The target was an OLD protein-like TOPRIM domain-containing protein from Actinomycetota, and the sequence shown may be one domain of it.

Target sequence: MSVRTVVLVEGASDRAAVETLAARRGLDLAAVGAVVVTMGGAGGATRAIRAAVSQGAAVCGLYDVGEEGFVARALLRHGLAVAGTRAELAALGFHACDRDLEDELVRGLGVEGALAVVVQEGEGDRFRTFSGQPEWRGRPAAERLHRFWGTTAGRKERFGRALAAAAPVEPPPIAALLDHVAVGAGERTGGGA

The starting binder was an 89-residue minibinder.

Starting sequence: SRRARFMRAIIREIRAYIEVLRELREARREAMRRSRRSRRRRRGRRGRPRYYGGGDPRELLARFDYHAQVMMRRILRLLRRLLAMLRSS

Here is the predicted structure of the unmutated complex.
């Protein structure tokens, strides 16, 4: 009997990015019994972990580094972690995005690559208008991009997908997460390809 | 290649478990230091000791030891898996 793996992420943009990068590396999440589930906000980690454990599923995921305390406490509470350190969380398959997914993606693409994605998605003029506002004109482009994507919920999800599709390399926390999922699937099937 | 990526992923997992063993050793030493401080306070104050981690210090240390054993078993399984992949190539 194969054990399902629940991959916990904060929201729809994280899910879109993880699914896109899994597809890009040829990892069929469904075929390995993995499903990406959103936690639905800062307070949802404990509930999401409990739900996964009660189904008998393995659990792993992504979290924003500022939420590490909540994730660690949830894992300690369920007896899945003992120390709750970042190293332990990573070994359990919980990887931090610093400061969040968008920053990880922009770090890999560079500002120029991220701007190209904005233009490709038809948002170049809107971003130029946003950037011309007095509050934003003097700020680094990465800050302006981050804010721009956060102004509309639909934009955030669309760009999570588009940035992941354009990424030249997998962001380190997502790469580690997907490796963890792949290795765990082999353990459940007796270690064979 | 896909095989090479998978072998690198296994190695990454092994390294992660080794790092956890290092962290658990340090956490275990800290728990021991806190246990010794708690015993001294009990002898000197007739009080109610405060156990680190919400329980009996001996139970906490046993949990660290159990978890370390789990990590060691995972490492061994992954090493055997690497060996099997090398033989099948």
């Amino acid at each position: 009997m194969s054990v399902r793996t629940v991959v916990l992420v904060e929201g729809a943009s994280d899910r879109a990015a993880v699914e896109t990068l899994a597809a890009r590396r040829g990892l069929d999440l469904a075929a390995v019994g993995a499903v990406v589930v959103t936690m639905g906000g800062a307070g949802g980690a404990t509930r999401a972990i409990r739900a996964a454990v009660s189904q008998g599923a393995a659990v792993c995921g992504l979290y924003d580094v500022g939420e590490e305390g909540f994730v660690a406490r949830a894992l300690l509470r369920h007896g899945l972690a003992v120390a709750g350190t970042r190293a332990e969380l990573a070994a359990l398959g919980f990887h931090a995005c610093d400061r969040d997914l968008e920053d990880e993606l922009v770090r890999g693409l560079g500002v120029e690559g991220a701007l190209a994605v904005v233009v490709q998605e038809g948002e170049g003029d809107r971003f130029r208008t946003f950037s011309g506002q007095p509050e934003w004109r003097g700020r680094p482009a990465a800050e302006r991009l981050h804010r721009f994507w956060g102004t509309t919920a639909g934009r955030k999800e669309r760009f999570g997908r588009a940035l992941a599709a354009a990424a030249p390399v997998e962001p380190p926390p997502i790469a580690a997460l997907l490796d963890h999922v792949a290795v765990g699937a082999g353990e459940r099937t007796g270690g064979g390809a | 290649s896909r095989r090479a990526r998978f072998m690198r992923a296994i190695i990454r997992e092994i390294r992660a478990y080794i790092e956890v063993l290092r962290e658990l050793r340090e956490a275990r030493r800290e728990a021991m230091r806190r246990s010794r401080r708690s015993r001294r306070r009990r002898r000197g104050r007739r009080g109610r000791p405060r156990y680190y981690g919400g329980g009996d210090p001996r139970e906490l240390l046993a949990r660290f030891d159990y978890h370390a054993q789990v990590m060691m078993r995972r490492i061994l399984r992954l090493l055997r898996r690497l060996l099997a992949m090398l033989r099948s190539s």

Two binder helices faced the target. Helix 1 ran from Arg5 past Glu23 along two target helices: one around Ala87 to Leu92, the other around Ala175 to Glu187. Helix 2 used Phe64 and His67 against the target loop at Val82, and Arg77 and Arg81 near Glu187. The modelled contact surface was mostly small and nonpolar on the target side (Ala90, Ala91, Ala182, Val183), with acidic residues at Asp179 and Glu187. Structures and outcomes alike were computed, not measured, so real binding may differ from what is described here.

Each variant was compared with the parent sequence, meaning the best design up to that point.

### Variant 1: Glu13 to Ala

This change in helix 1 is predicted to bind worse, and the parent sequence was kept. Binder Glu13 had hydrogen-bonded to target His180 and rested against His180 and Val183. For Ala13 the model gave no reliable placement. Alanine cannot form that side-chain hydrogen bond, which probably contributed to the loss.

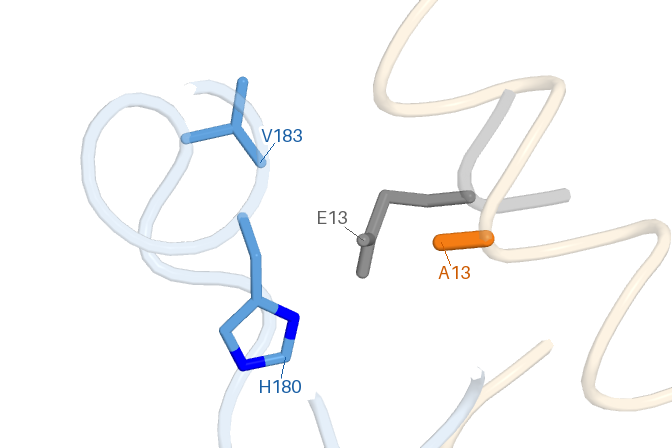
Glu13 to Ala beside target His180 and Val183, with the old side chain in gray, the new one in orange and the target's residues in blue. Here and below, any dashes link polar atoms that lie close in one sampled model; the description keeps to bonds found in a majority of the models.

### Variant 2: Phe6 to Met

Near the start of helix 1, an aromatic side chain was exchanged for a flexible, nonaromatic one. The variant is predicted to bind better and became the parent sequence. Both Phe6 and Met6 contacted target Ala182 and Val183, so the contact list does not explain the gain. Methionine's flexibility may have let it fit these small residues more closely.

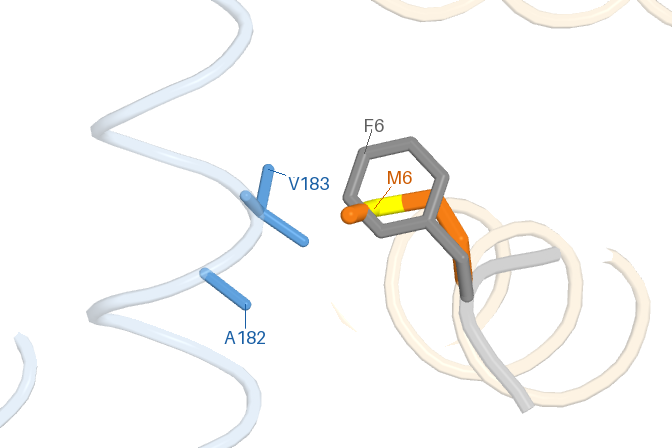
Phe6 to Met against target Ala182 and Val183.

### Variant 3: Arg63 to Glu

Reversing the charge at this helix 2 position is predicted to be severely damaging, so Met6 remained the only change carried forward. Arg63 had made just a marginal contact with target Val82, and Glu63 made no lasting one. So small a contact does not account for so large a predicted loss.

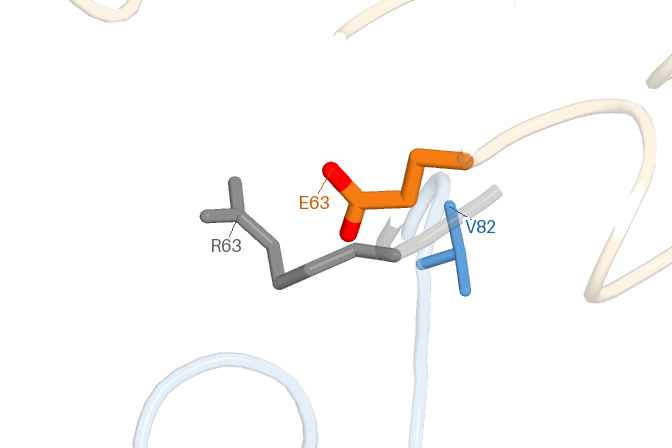
Arg63 to Glu near target Val82.

### Variant 4: Glu23 to Lys with Arg81 to His

One change fell in helix 1 and the other in helix 2. Together they are predicted to bind worse, and the parent sequence stood. Glu23 had hydrogen-bonded to target Thr85, whereas Lys23 only grazed it. Arg81 had formed a salt bridge with Glu187 and a hydrogen bond to the backbone of Val183; His81 kept only packing against Gly186 and Glu187. The binder also shifted, and Glu13 lost its contact with Val183. Fewer polar links may explain the result, but the two changes cannot be separated.

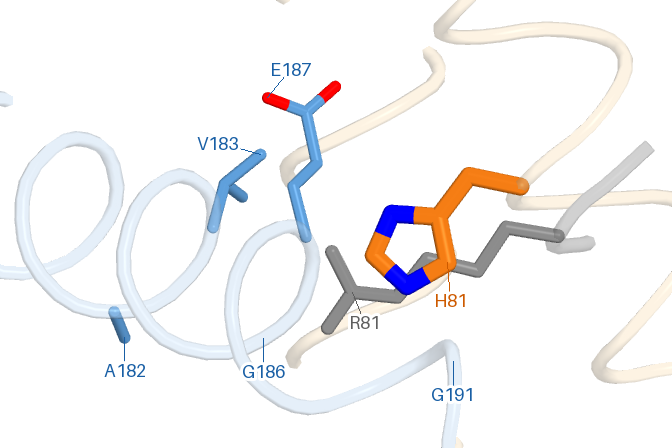
Arg81 to His near target Ala182, Val183, Gly186, Glu187 and Gly191.

### Variant 5: Ala9 to Ser

This small helix 1 residue gained a hydroxyl group, a change predicted to be severely damaging; Ala9 was retained. It had sat against target Asp179, while Ser9 had no dependable modelled position. Serine is only slightly larger than alanine, so its added polarity is the likelier problem, though the contacts do not prove it.

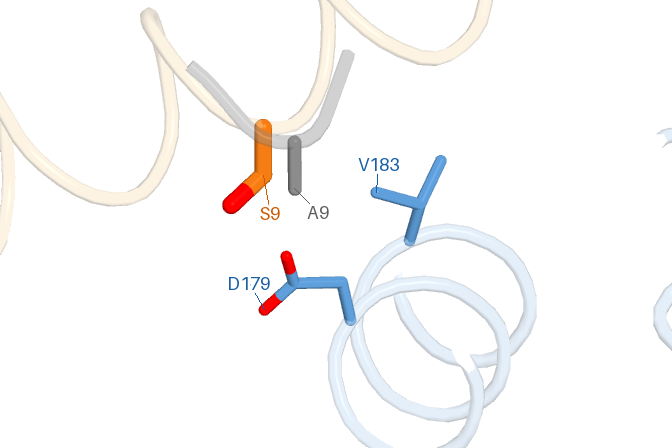
Ala9 to Ser near target Asp179 and Val183.

### Variant 6: Phe64 to Trp

A larger aromatic ring at this helix 2 position is predicted to be tolerated, with no real gain or loss, and Phe64 stayed. Both side chains packed against target Val82. The likely reason is that either ring offers a broad nonpolar face to the valine.

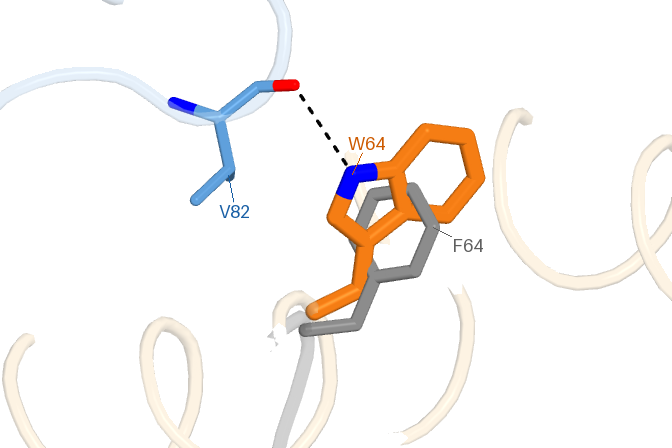
Phe64 to Trp against target Val82.

### Variant 7: Arg77 to Glu

Here too a charge was reversed in helix 2, and the change is predicted to be tolerated; the parent sequence kept Arg77. Arg77 had formed a salt bridge with target Glu187, whereas Glu77 placed like charge near it. That would normally be unfavorable, and the contacts do not show what offset it.

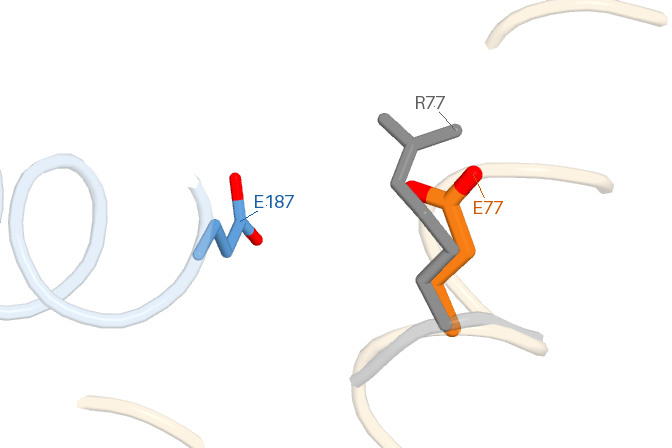
Arg77 to Glu near target Glu187.

### Variant 8: Glu19 to Gln with Arg81 to Lys

This pair, one change in each helix, is predicted to bind worse, and neither was carried forward. Residue 19 touched target Ala87 only lightly before and after. Arg81, however, lost its salt bridge with Glu187 and its hydrogen bond to the backbone of Val183; Lys81 merely brushed Gly186 and Glu187. Lysine keeps the positive charge but has fewer hydrogen-bonding groups, a plausible cause, although the pair was not split.

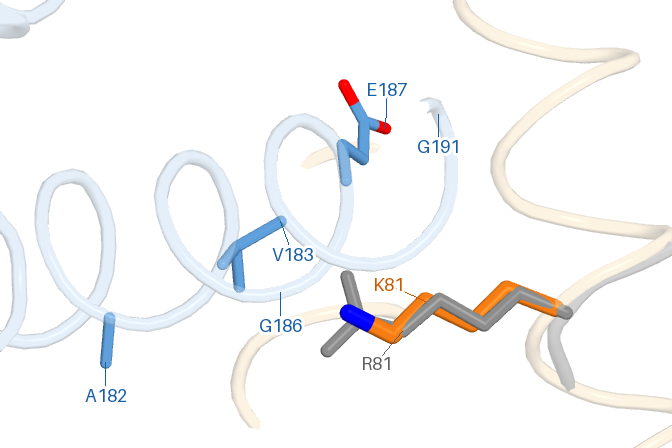
Arg81 to Lys near target Ala182, Val183, Gly186, Glu187 and Gly191.

### Variant 9: Met71 to Phe

With an aromatic ring at this helix 2 position, the variant is predicted to bind better, and it became the parent sequence alongside Met6. Met71 had made no consistent target contact. Phe71 packed against target Ala91 and Leu92, so the gain probably came from added nonpolar contact.

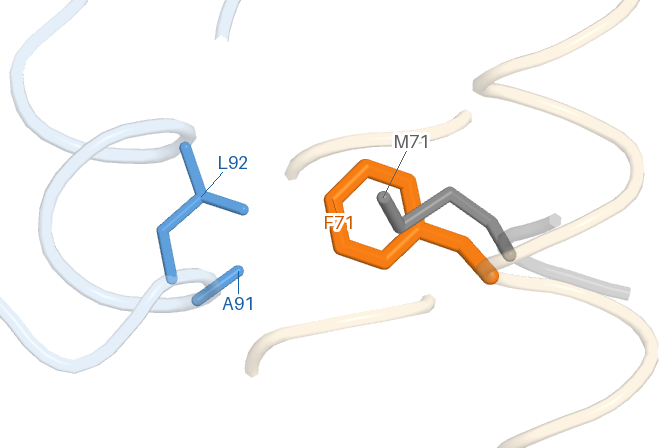
Met71 to Phe beside target Ala91 and Leu92.

### Variant 10: Ala16 to Leu

Enlarging this helix 1 side chain is predicted to be advantageous, and Leu16 joined the parent sequence. Ala16 had touched target Ala91; Leu16 covered both Ala90 and Ala91, and Glu23 gained packing against Thr85. The larger nonpolar side chain likely made better use of the small alanines opposite.

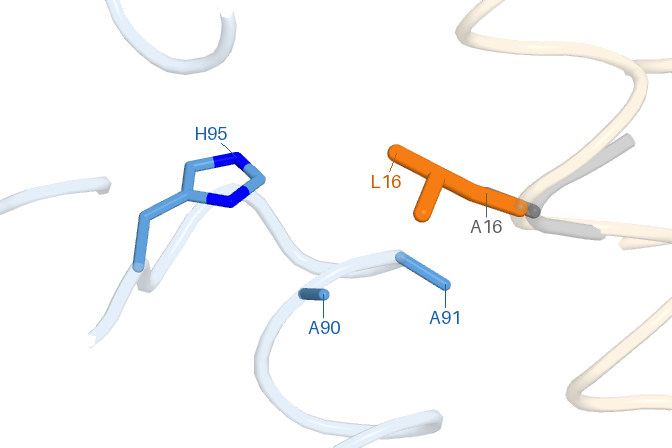
Ala16 to Leu against target Ala90 and Ala91, with His95 nearby.

### Variant 11: Tyr51 to Val

In the loop between the helices, replacing this aromatic residue is predicted to make essentially no difference, and Tyr51 was kept. Neither side chain made a lasting contact with the target, which fits the neutral result.

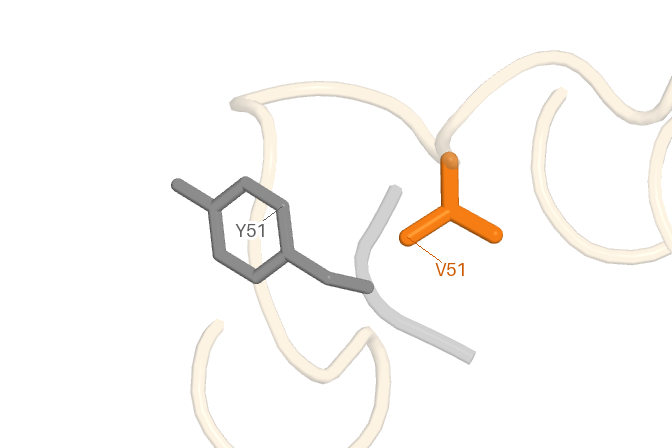
Tyr51 to Val, with the old binder laid onto the new pose and no target residue close enough to be drawn.

### Variant 12: Ala4 to Arg

Adding a long, positively charged side chain at the start of helix 1 is predicted to be tolerated without benefit, so the parent sequence was unchanged. Residue 4 had no steady target contact in either form. Elsewhere, Arg5 gained a hydrogen bond to the backbone of target Arg25, while Arg63 lost its contact with Val82; neither shift came with a clear change in predicted binding.

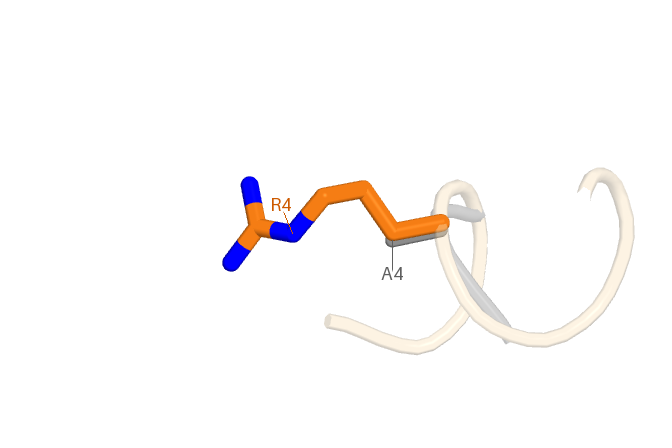
Ala4 to Arg, with no target residue close enough to be drawn.

### Variant 13: Ala9 to Val

A bulkier nonpolar residue at position 9 is predicted to bind worse, leaving Ala9 in place. Val9 still packed against target Asp179, and two other contacts appeared: Glu19 with Ala87 and Phe71 with Glu88. But Met6 and Ile10 both lost Val183, and Arg12 lost Ala176. The extra bulk may have disturbed the packing of its neighbors.

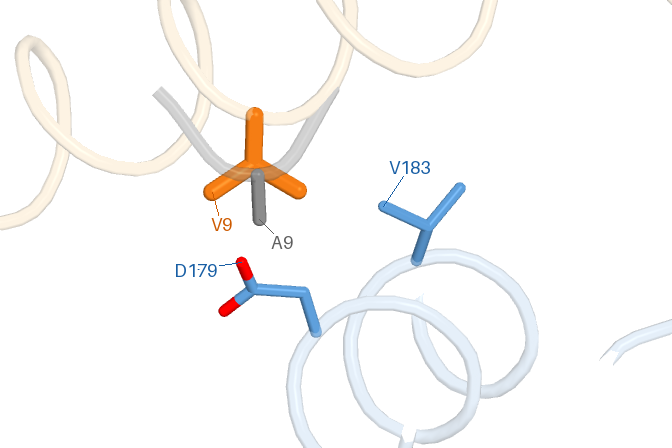
Ala9 to Val near target Asp179 and Val183.

### Variant 14: Leu16 to Ile with Val20 to Leu

Both helix 1 changes exchanged one nonpolar side chain for another. The pair is predicted to be severely damaging, and the parent sequence held. Leu16 had packed on target Ala90 and Ala91, and Val20 on Ala87, Glu88 and Ala91; neither replacement had a trustworthy modelled position. Since hydrophobicity was largely kept, side-chain shape may be what mattered, but the pair does not show at which position.

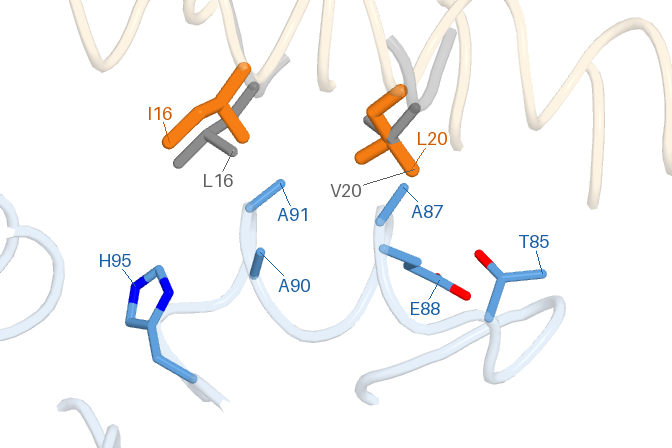
Leu16 to Ile and Val20 to Leu near target Thr85, Ala87, Glu88, Ala90, Ala91 and His95.

### Variant 15: Arg5 to Ala with Arg74 to Leu

Removing two positive charges, one from each helix, is predicted to be tolerated as a pair, and neither change was adopted. Arg5 had formed a salt bridge with target Glu170 but also lay against like-charged Arg25. Ala5 reached neither. Arg74 had only skimmed Ala91 and Leu92, and Leu74 made no steady contact. Losing attraction and repulsion together at position 5 may have roughly balanced out.

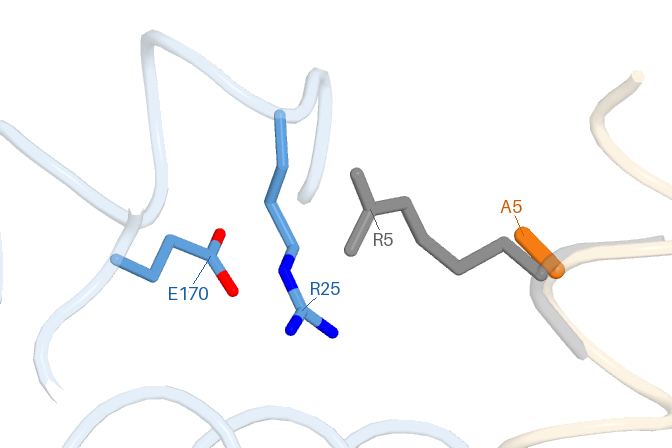
Arg5 to Ala near target Arg25 and Glu170.

### Variant 16: Arg5 to Glu with Arg12 to Pro

These two helix 1 changes are predicted to be severely damaging together, so the parent sequence stayed as it was. Glu5 barely met target Arg25. Arg12 had formed a salt bridge with Asp179 and packed on Ala176; Pro12 only grazed Asp179. Met6, Ile10 and Glu13 all lost contact with Val183. Proline tends to disrupt helices, a likely contributor, but the share of each change is unknown.

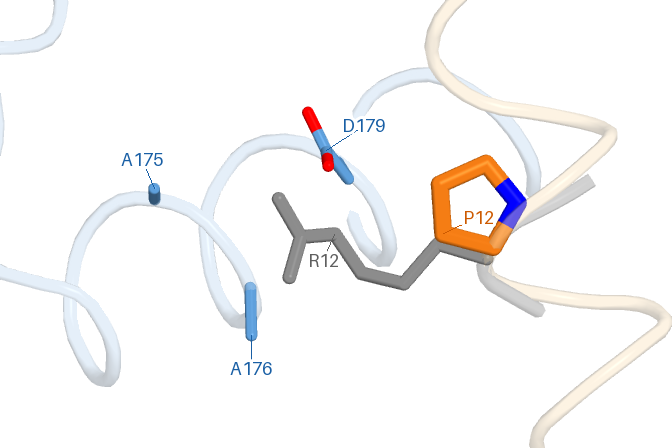
Arg12 to Pro near target Ala175, Ala176 and Asp179.

### Variant 17: Glu26 to Gly with Ile75 to Leu

This pair, Glu26 in helix 1 and Ile75 in helix 2, is predicted to bind better, and both changes entered the parent sequence. Neither position made a steady target contact before or after. Phe71 gained packing against target Glu88, while Arg63 lost Val82. These contacts do not clearly explain the gain, nor do they show which change mattered.

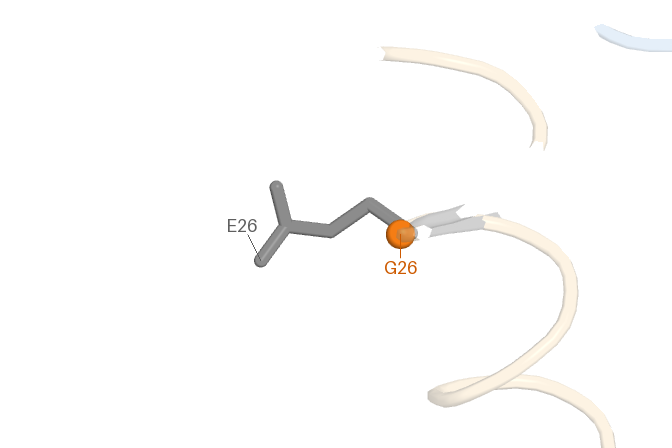
Glu26 to Gly, with no target residue close enough to be drawn.

### The resulting design

The best design overall carried Met6, Leu16, Gly26, Phe71 and Leu75, and is predicted to bind far better than the starting sequence.

Final sequence: SRRARMMRAIIREIRLYIEVLRELRGARREAMRRSRRSRRRRRGRRGRPRYYGGGDPRELLARFDYHAQVFMRRLLRLLRRLLAMLRSS

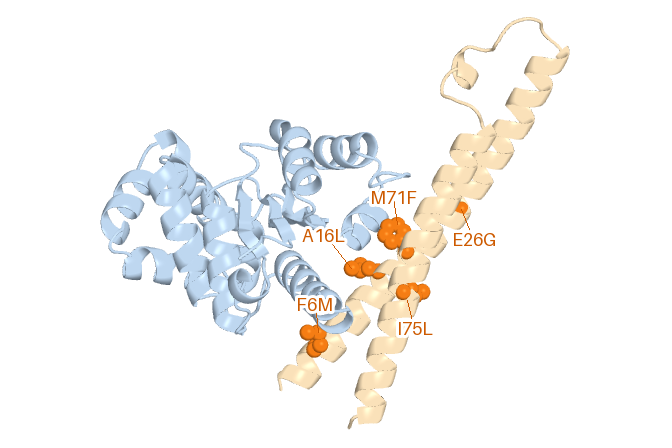
The whole final complex, with the target in pale blue, the binder in pale orange and the side chains that differ from the start as orange spheres.

### What this target wants from a binder

The predictions favor a helix 1 that lays nonpolar side chains on the target's small residues: Met6 on Ala182 and Val183, Ile10 on Val183, and Leu16 and Val20 around Ala91. Leucine outperformed alanine at position 16, while exchanging the shapes at 16 and 20 together was harmful. Position 9 is best left as alanine, since both a polar and a bulkier replacement were predicted to be worse.

Polar contacts matter at particular places. Glu13 suits His180. Arg12 pairs with Asp179, and proline there is best avoided, though it was tested only alongside a change at Arg5. Arg81 appears valuable near Val183 and Glu187; histidine and lysine both accompanied losses, but each came with a second change. Arg77 seems less critical, as even glutamate was tolerated.

On helix 2, the predictions favor an aromatic residue at 64 against Val82 and phenylalanine at 71 against Ala91 and Leu92. Glutamate at 63 should be avoided, although the contacts do not say why. The benefit of Gly26 and Leu75 together also remains unexplained, a reminder that positions away from the interface can matter.